The binder covered a mixed surface on its target, a bacterial DUF4258 domain-containing protein: a basic patch at the start of a helix, a loop bearing two aspartates, and tyrosines on nearby strands.

Target sequence: MVLRDQLDIRVHAAQRMLERNISVDDVLVVLNTGATIEEYPDDTPYPSRLTLGWVAERPVHVVWATAVTGRIVVITVYEPDSEEWDNTFRRRRT

Starting nanobody (VHH), 121 residues: QWQLVESGGGLVQAGGSLRLSCTASGFTLRDYSSGWYRQTAGNEREWVAWIDPDGEINYADSVKGRFTISRDNAKNTVYLQMNSLKPEDTAVYYCAAKNPDLPGGWGYYYWGQGTPVTVSS

Co-folded model of the target and the binder:
């Protein structure tokens, strides 16, 4: 279970959260109850993951990684675009 | 049209130093994560050093203490200072940048053409 005090939210991600009205608690819901739908083992500085969750009826994607300290780094947060993602928001449209 | 252009590679003896530069055009590096990867023949590219828009810097374990990444936002340039070079540092060094708003994966990365570095024993 990911706890609030384990999160390092990048300034860039926090700015997107404010723009989208997504709280830290919403991100915790996504990380704790969501589904990892993509993995990026070659991402820098650590392997990162894309997790889909739902804040009420809103689909939310969180890109995150585990730092060497064990902390959870929140890299970016957004609502997936239906033109780029299918109706489940789990798979990319081509 | 965007572009990343590396320079500063070459031949150096073990224990020596080189400074790589990467200048971006068509986008502002300050707003992107950027850094350096390297690749030897027949092997996968490996991460070397990375700096994000917040200014956080991370290094691969194999180069910590020897390499230093920095960014000059006024020149739209990211640098890699490589000290105490070893023969195993021989590789083609690639500059990379990524829009932090996009998901991960190398498909979202912008890549330079690479600059070769050879470290002789």

Numbering ran sequentially along each chain, without an antibody scheme. Every structure and outcome here came from computational prediction, and none was measured at the bench. Each candidate carried binder substitutions made on the baseline, the best design up to that point, and was compared with it.

## Candidate 1

The substitution p.Gly104Asn replaced a CDR3 glycine that grazed target Tyr40 and Asp43. With it in place, predicted binding was far weaker than for the baseline. No reliable pose emerged, so the cause was uncertain; the loop may have needed glycine's small size or backbone freedom.

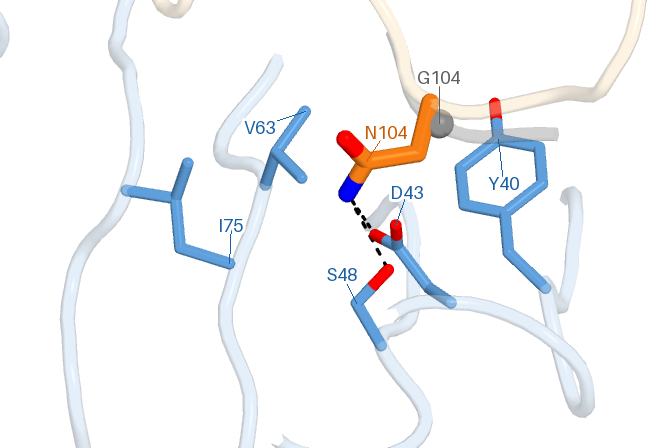
Binder p.Gly104Asn near target Tyr40, Asp43 and Ser48, with the old residue gray, the new orange and the target's residues blue. Here and below, any dashes link polar atoms that lie close in one sampled model; some don't hold up in repeat predictions, and the text doesn't count them.

## Candidate 2

The same glycine, at the edge of target Tyr40 and Asp43, underwent p.Gly104Leu. This variant's predicted binding underperformed the baseline, and its placement was uncertain. Both a polar and a hydrophobic side chain had now lost ground, suggesting a constraint of space or loop shape.

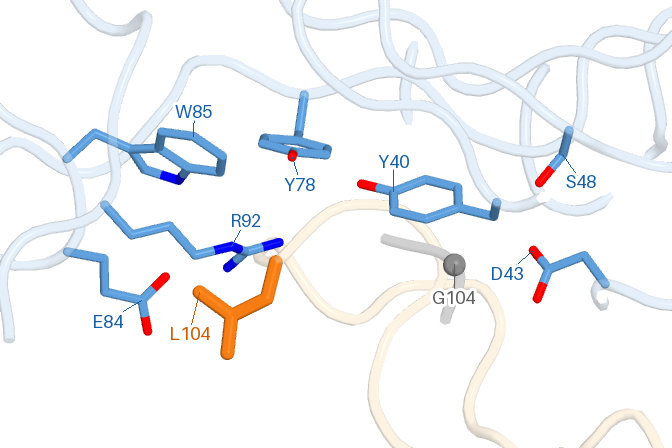
Binder p.Gly104Leu, overlaid on the earlier pose, near target Tyr40, Asp43 and Tyr78.

## Candidate 3

This candidate combined p.Asp54Asn in CDR2 with p.Pro103Asn and p.Trp106Tyr in CDR3. Binder Asp54 and Trp106 had hydrogen-bonded to the backbones of target Val11 and Asp42, respectively, while the proline rested against target Tyr40 and Tyr78. The binder's modelled hold was weaker. Without a dependable pose, the loss could not be traced to any one substitution.

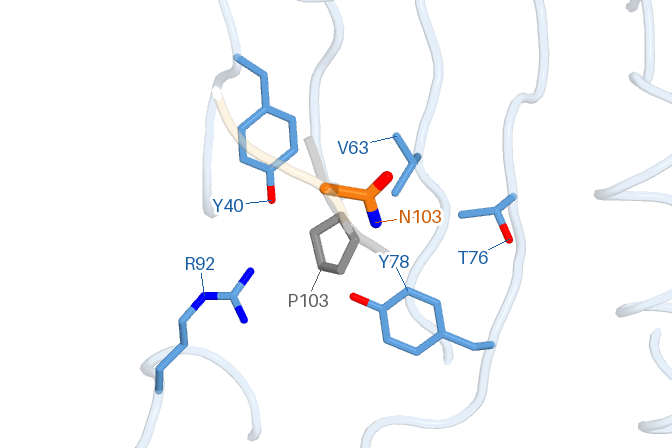
Binder p.Pro103Asn among target Tyr40, Val63 and Tyr78.

## Candidate 4

In CDR3, p.Asp101Gly removed a side chain that hydrogen-bonded to target His12 and formed a salt bridge with target Arg16. The variant was predicted to perform worse than the baseline. It could not be placed confidently, but losing a carboxylate suited to the basic helix was a plausible cause, as was added loop flexibility.

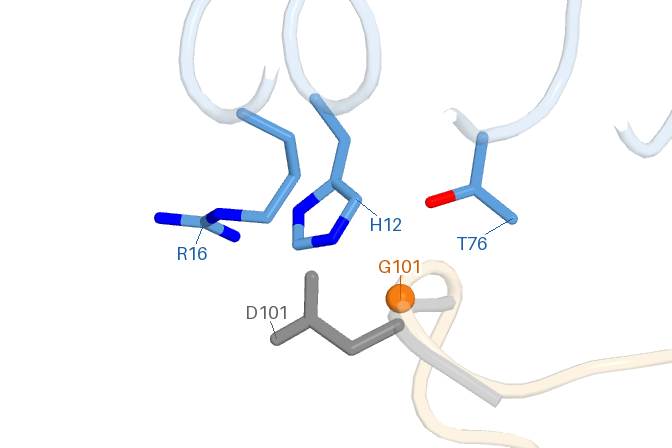
Binder p.Asp101Gly beside target His12, Arg16 and Thr76.

## Candidate 5

CDR3 received p.Leu102Phe, p.Pro103Asp and p.Tyr109Gly. On the target, the leucine had brushed Thr76, the proline had lain against Tyr40 and Tyr78, and the tyrosine had hydrogen-bonded to Asp43. The computed interface was worse than the baseline's and had no settled geometry. Putting a charge against aromatic rings may have contributed, though that change was not isolated.

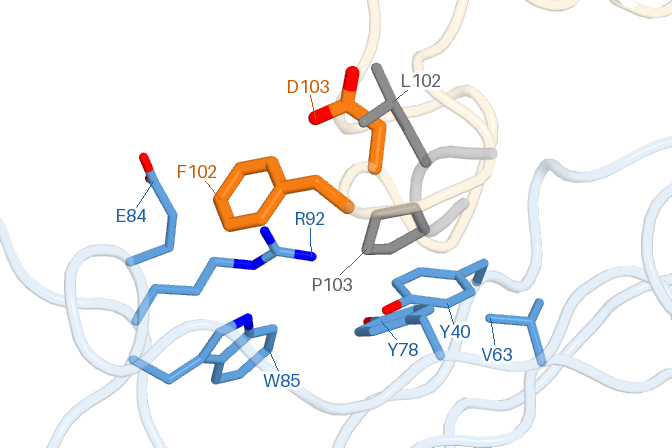
Binder p.Leu102Phe and p.Pro103Asp near target Tyr40, Tyr78 and Trp85.

## Candidate 6

Here p.Asp52Ile in CDR2 accompanied p.Gly104Gln and p.Tyr109Asp. The old residues had supplied, respectively, a salt bridge to target Arg10, marginal contact with target Tyr40 and Asp43, and a hydrogen bond to that same Asp43. With all three substitutions in place, predicted binding was far weaker. No trustworthy pose separated their effects, although the result fitted the earlier sensitivity of binder Gly104.

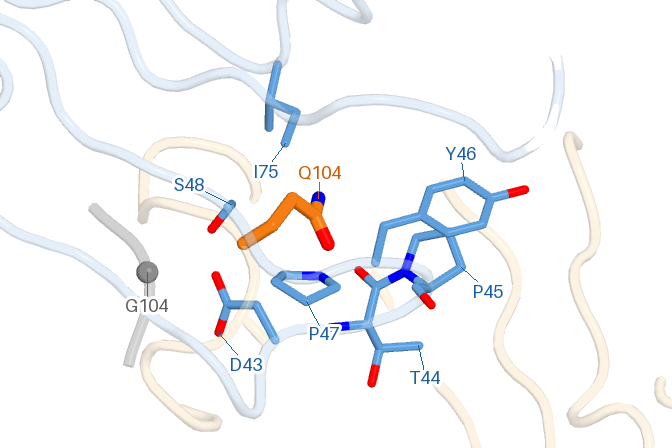
Binder p.Gly104Gln, overlaid on the earlier pose, near target Asp43, Thr44 and Tyr46.

## Candidate 7

In CDR2, p.Asn58Tyr replaced an asparagine resting against target Pro45. The variant's predicted binding outperformed the starting design, and it became the baseline. The tyrosine contacted target Pro45 and Tyr46 and hydrogen-bonded to target Arg10, which lost its salt bridge with binder Glu56. The broad ring probably covered the proline and tyrosine patch better than a short amide could.

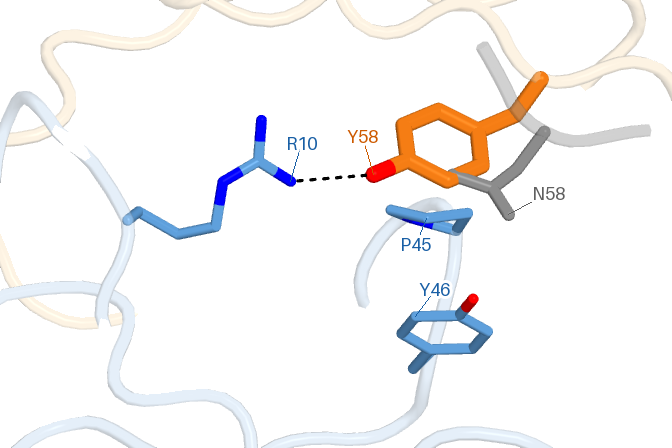
Binder p.Asn58Tyr with target Arg10, Pro45 and Tyr46.

## Candidate 8

This candidate carried p.Glu56Asp, p.Tyr58Phe and p.Trp106Pro. The glutamate had no persistent partner, the tyrosine touched target Arg10, Pro45 and Tyr46, and the tryptophan engaged target Asp42. The binder's predicted hold was essentially unchanged, and the baseline stayed.

Binder Phe58 kept only target Pro45, and binder Asp56 and Pro106 made no lasting contacts. Binder Pro53 settled against target His12, possibly offsetting the losses.

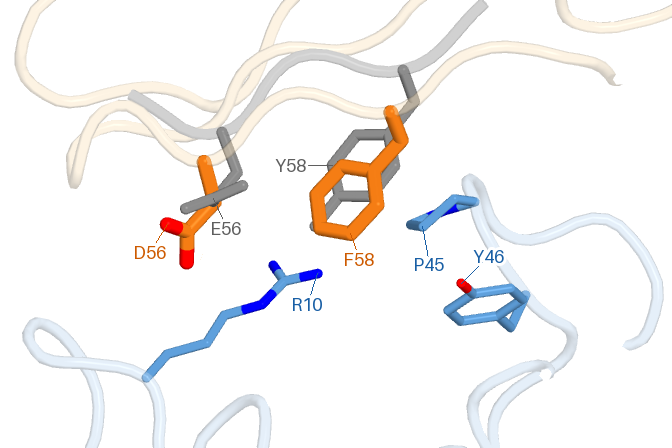
Binder p.Tyr58Phe and p.Glu56Asp near target Arg10, Pro45 and Tyr46.

## Candidate 9

Next came p.Asp52Ile, p.Glu56Asp and p.Gly105Arg. The aspartate had paired with target Arg10, the glutamate had been unengaged, and the glycine backbone had hydrogen-bonded to target Asp43. The variant was predicted to perform on par with the baseline and was not kept.

Binder Ile52 lay against target Arg10, while binder Arg105 met target Tyr40 and Arg92, bringing two positive charges close. Elsewhere the binder gained contacts with target Thr76 and Val63 but lost hydrogen bonds to the target backbone at His12 and Asp42. These changes may have cancelled out.

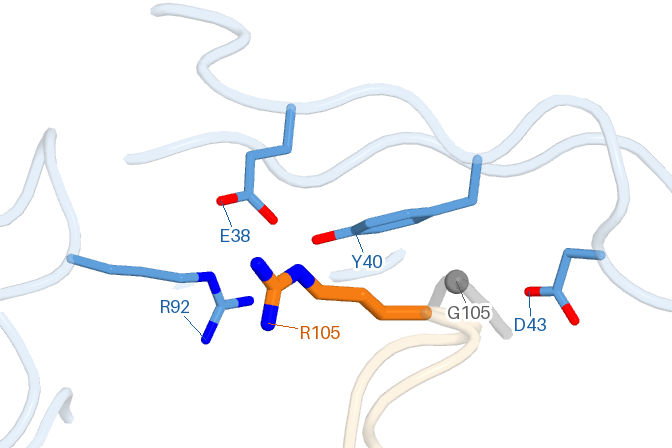
Binder p.Gly105Arg near target Tyr40, Asp43 and Arg92.

## Candidate 10

The substitutions were p.Asp54Ser, p.Tyr58His and p.Gly104Pro. On the target, the aspartate had bonded to the backbone of Val11 and His12, the tyrosine had engaged Arg10, Pro45 and Tyr46, and the glycine had skimmed Tyr40 and Asp43. The computed interface was worse than the baseline's, with no reliable placement. Proline may have distorted CDR3, but either CDR2 change could also have mattered.

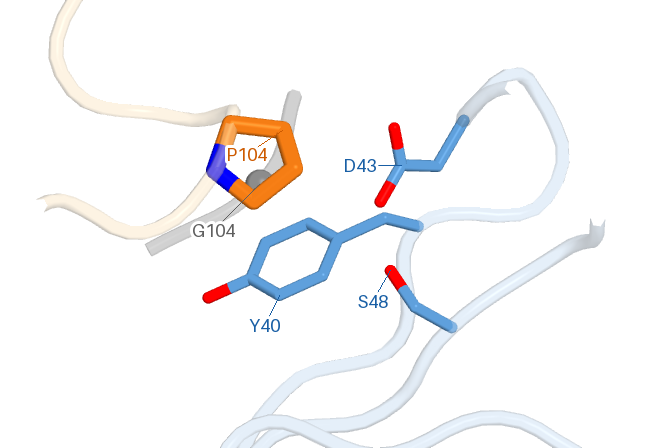
Binder p.Gly104Pro beside target Tyr40, Asp43 and Ser48.

## Candidate 11

In CDR3, p.Leu102Arg replaced a leucine that scarcely reached target Thr76. With arginine in place, predicted binding was far stronger, and this became the baseline.

Binder Arg102 formed a salt bridge with target Glu84. Binder Asp101 gained a hydrogen bond to target Thr76, and binder Pro103 gained packing with target Val63 and a backbone hydrogen bond to target Arg92. Binder Gly105 lost its bond to target Asp43. The benefit plausibly came from the new charge pair, better seating of the loop, or both.

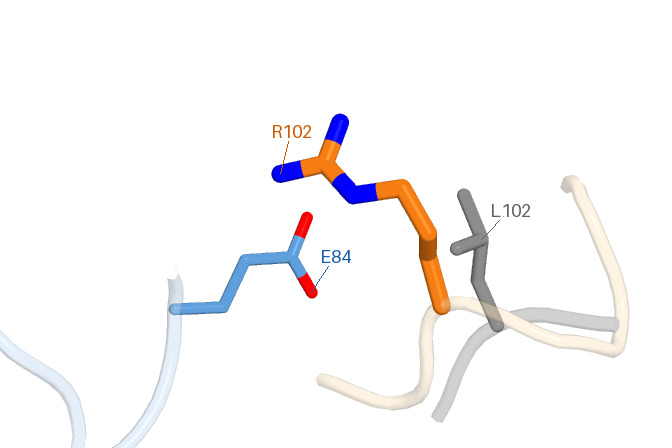
Binder p.Leu102Arg with target Glu84.

## Candidate 12

In CDR1, p.Thr28Ala changed a residue with no regular target contact. The variant's predicted binding paralleled the baseline, which was retained. Alanine also made no contact, consistent with a position outside the interface.

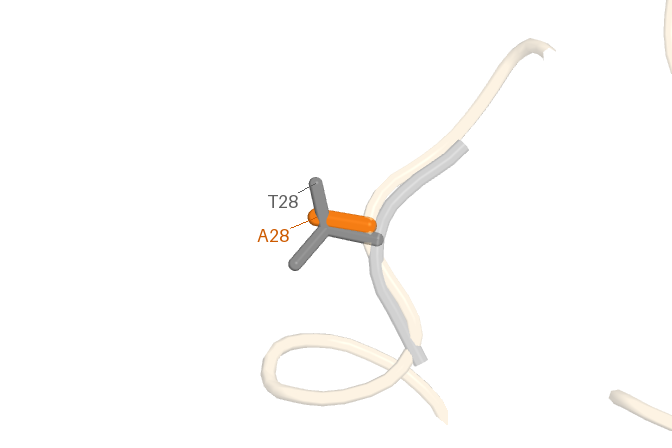
Binder p.Thr28Ala, with no target residue close enough to draw.

## Candidate 13

The substitution p.Gly107Ser altered a CDR3 glycine that had no stable partner on the target. The binder's modelled hold was about the same, and the change was not carried forward. Serine found no partner either; this part of the loop apparently had room for a small side chain.

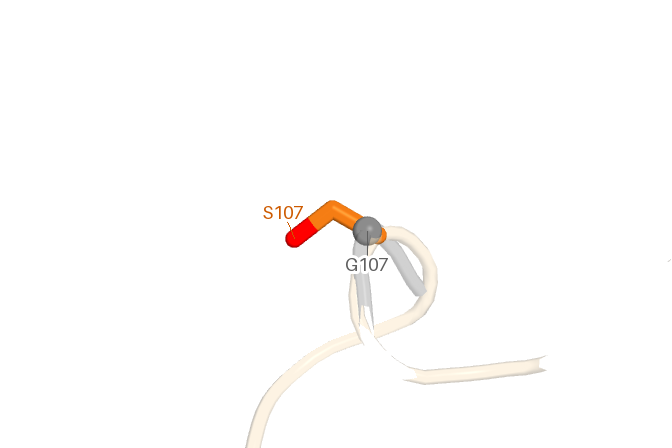
Binder p.Gly107Ser, with no target residue within drawing range.

## Candidate 14

This candidate joined p.Tyr32Ser, p.Pro53Ile and p.Arg102Ile, one in each CDR. The tyrosine had made no sustained contact, the proline had grazed target His12, and the arginine had paired with target Glu84. The variant was predicted to perform better and became the baseline.

Binder Ile53 and Asp54 now packed against target His12, and binder Tyr109 gained hydrogen bonds to target Thr44. Binder Ser32 and Ile102 had no steady partners, and binder Pro103 left target Val63. Closer packing around the histidine may have helped, though no substitution was tested alone. The salt bridge to target Glu84 appeared dispensable in this combination.

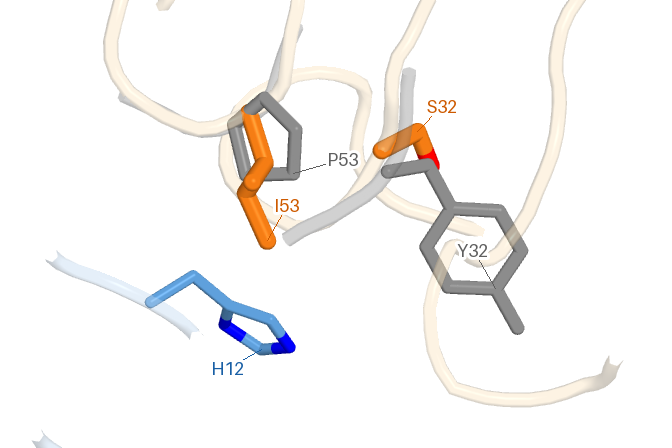
Binder p.Pro53Ile and p.Tyr32Ser, shown with target His12.

## Candidate 15

In CDR2, p.Asp52Leu replaced the aspartate paired with target Arg10. The predicted interface was worse than the baseline's. Leucine only brushed target Pro45, and binder Asp54 lost its packing on target Val11 and its bonds to the target backbone. The aspartate probably helped position CDR2, although candidate 9 had tolerated isoleucine here alongside other changes.

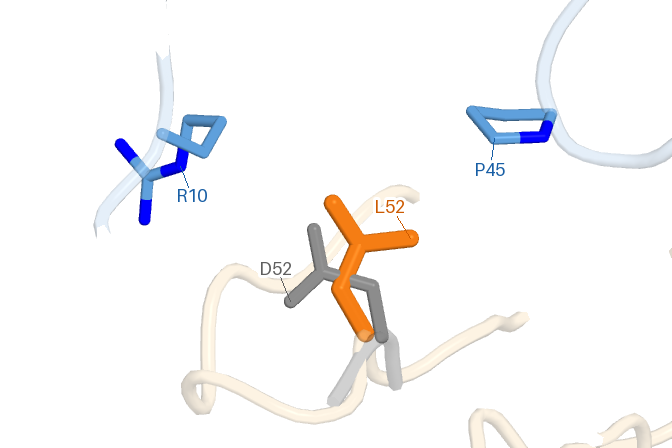
Binder p.Asp52Leu near target Arg10 and Pro45.

## Candidate 16

The substitution p.Trp50Phe changed a CDR2 ring lying against target Thr44. With it in place, predicted binding was far weaker. Phenylalanine still touched that threonine, while binder Tyr58 regained a hydrogen bond to target Arg10 and binder Lys98 formed a salt bridge with target Asp43. The contacts did not explain the drop.

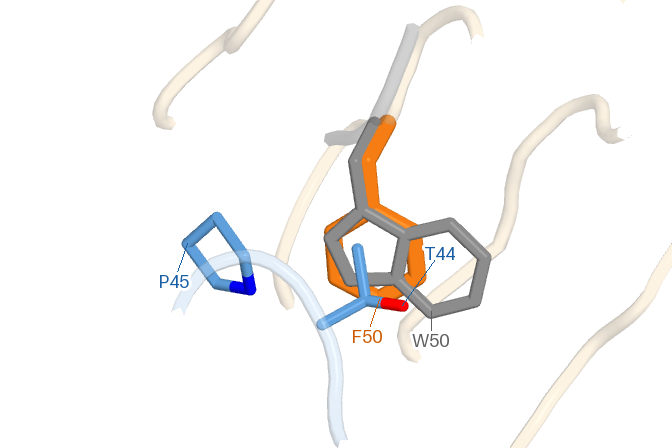
Binder p.Trp50Phe beside target Thr44 and Pro45.

## Candidate 17

Here p.Ile53Phe, p.Tyr58Arg and p.Tyr109Leu came together. The old residues had, respectively, packed against target His12, covered target Pro45 and Tyr46, and hydrogen-bonded to target Asp43 and Thr44. The variant's predicted binding fell far below the baseline, and its pose was unresolved. Lost tyrosine contacts or a positive charge near target Arg10 could have contributed.

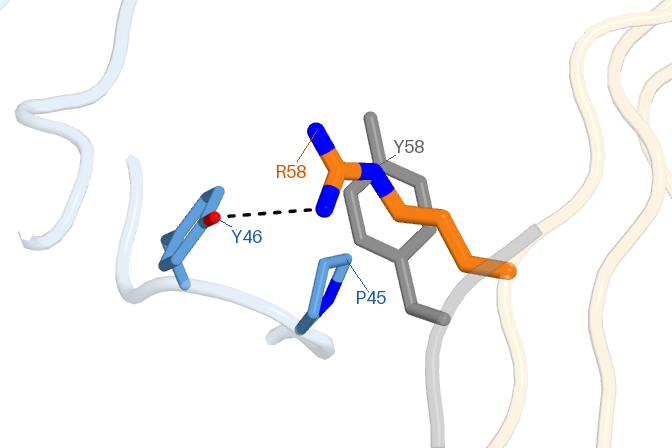
Binder p.Tyr58Arg beside target Pro45 and Tyr46.

## Candidate 18

On its own, p.Asp54Ser replaced an aspartate that formed a salt bridge with target Arg10 and hydrogen-bonded to the backbone of target Val11 and His12. The binder's predicted hold was weaker. Serine kept only packing against the arginine, and binder Asp101 stopped packing against target His12. A short, neutral hydroxyl probably could not serve both the charge and the backbone.

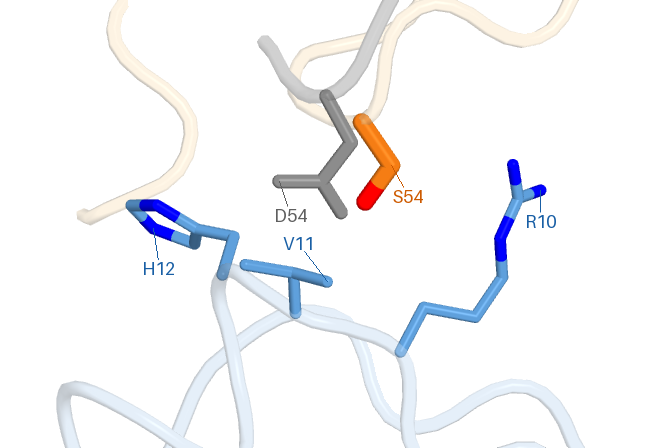
Binder p.Asp54Ser with target Arg10, Val11 and His12.

## Candidate 19

In CDR3, p.Pro103Glu replaced a proline nestled against target Tyr40, Leu50 and Tyr78, its backbone bonded to target Arg92. The variant was predicted to perform far worse than the baseline.

The pose shifted, leaving the glutamate in faint contact with target Glu84. Binder Trp106 moved onto target Tyr40 and Val63, and binder Lys98 paired with target Asp43, but packing contacts were lost at target Pro45, Tyr46 and His12. The largely hydrophobic patch probably disfavored a carboxylate, and the loop may also have missed proline's rigidity.

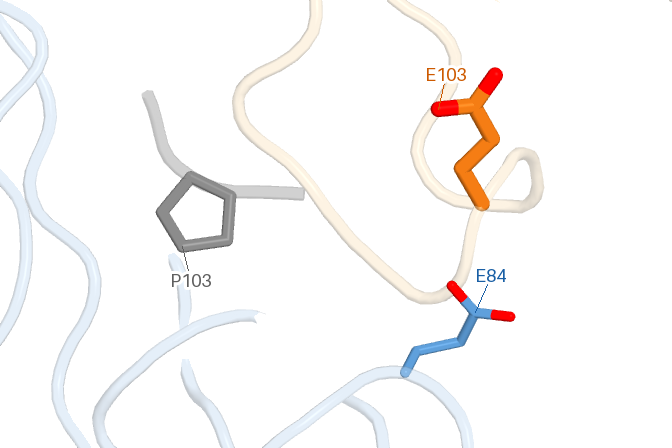
Binder p.Pro103Glu near target Glu84, with the old binder overlaid on the new pose.

## The resulting design

Candidate 14 was the best overall, with predicted binding far better than that of the starting design. It carried p.Tyr32Ser, p.Pro53Ile, p.Asn58Tyr and p.Leu102Ile, the last reached by way of arginine.

Final sequence: QWQLVESGGGLVQAGGSLRLSCTASGFTLRDSSSGWYRQTAGNEREWVAWIDIDGEIYYADSVKGRFTISRDNAKNTVYLQMNSLKPEDTAVYYCAAKNPDIPGGWGYYYWGQGTPVTVSS

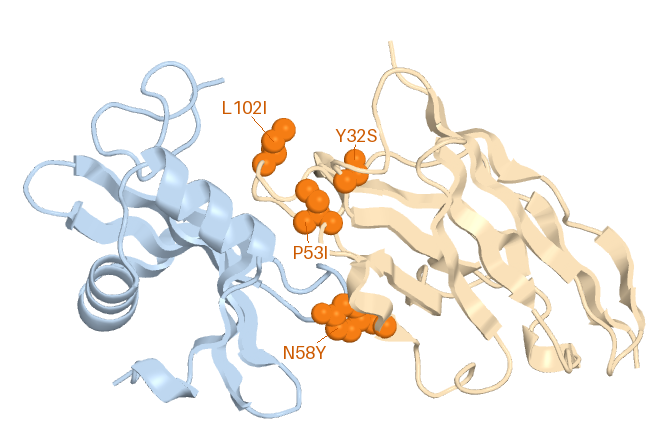
The final complex, with the target pale blue, the binder pale orange and side chains that differ from the start as orange spheres.

## What the target favored

At the target's basic patch of Arg10, His12 and Arg16, the predictions favored binder aspartates at 52, 54 and 101, with binder Ile53 resting against the histidine. Along the target loop from Asp42 to Tyr46, they favored large aromatics, notably binder Trp50 and Tyr58, accompanied by framework Tyr37 and Trp47 and by hydrogen bonds from binder Tyr109. Against target Tyr40, Leu50 and Tyr78, they favored the binder's compact, nonpolar Pro103, followed by glycine at 104. Arginine at binder position 102 gave a large predicted gain alone, although the best combination held isoleucine there.

The predictions argued against any of the side chains tried at binder 104, an acid at 103, shrinking the ring at 50, or removing any of the three aspartates singly. Small substitutions at binder 28 and 107, away from the contacts, made little predicted difference.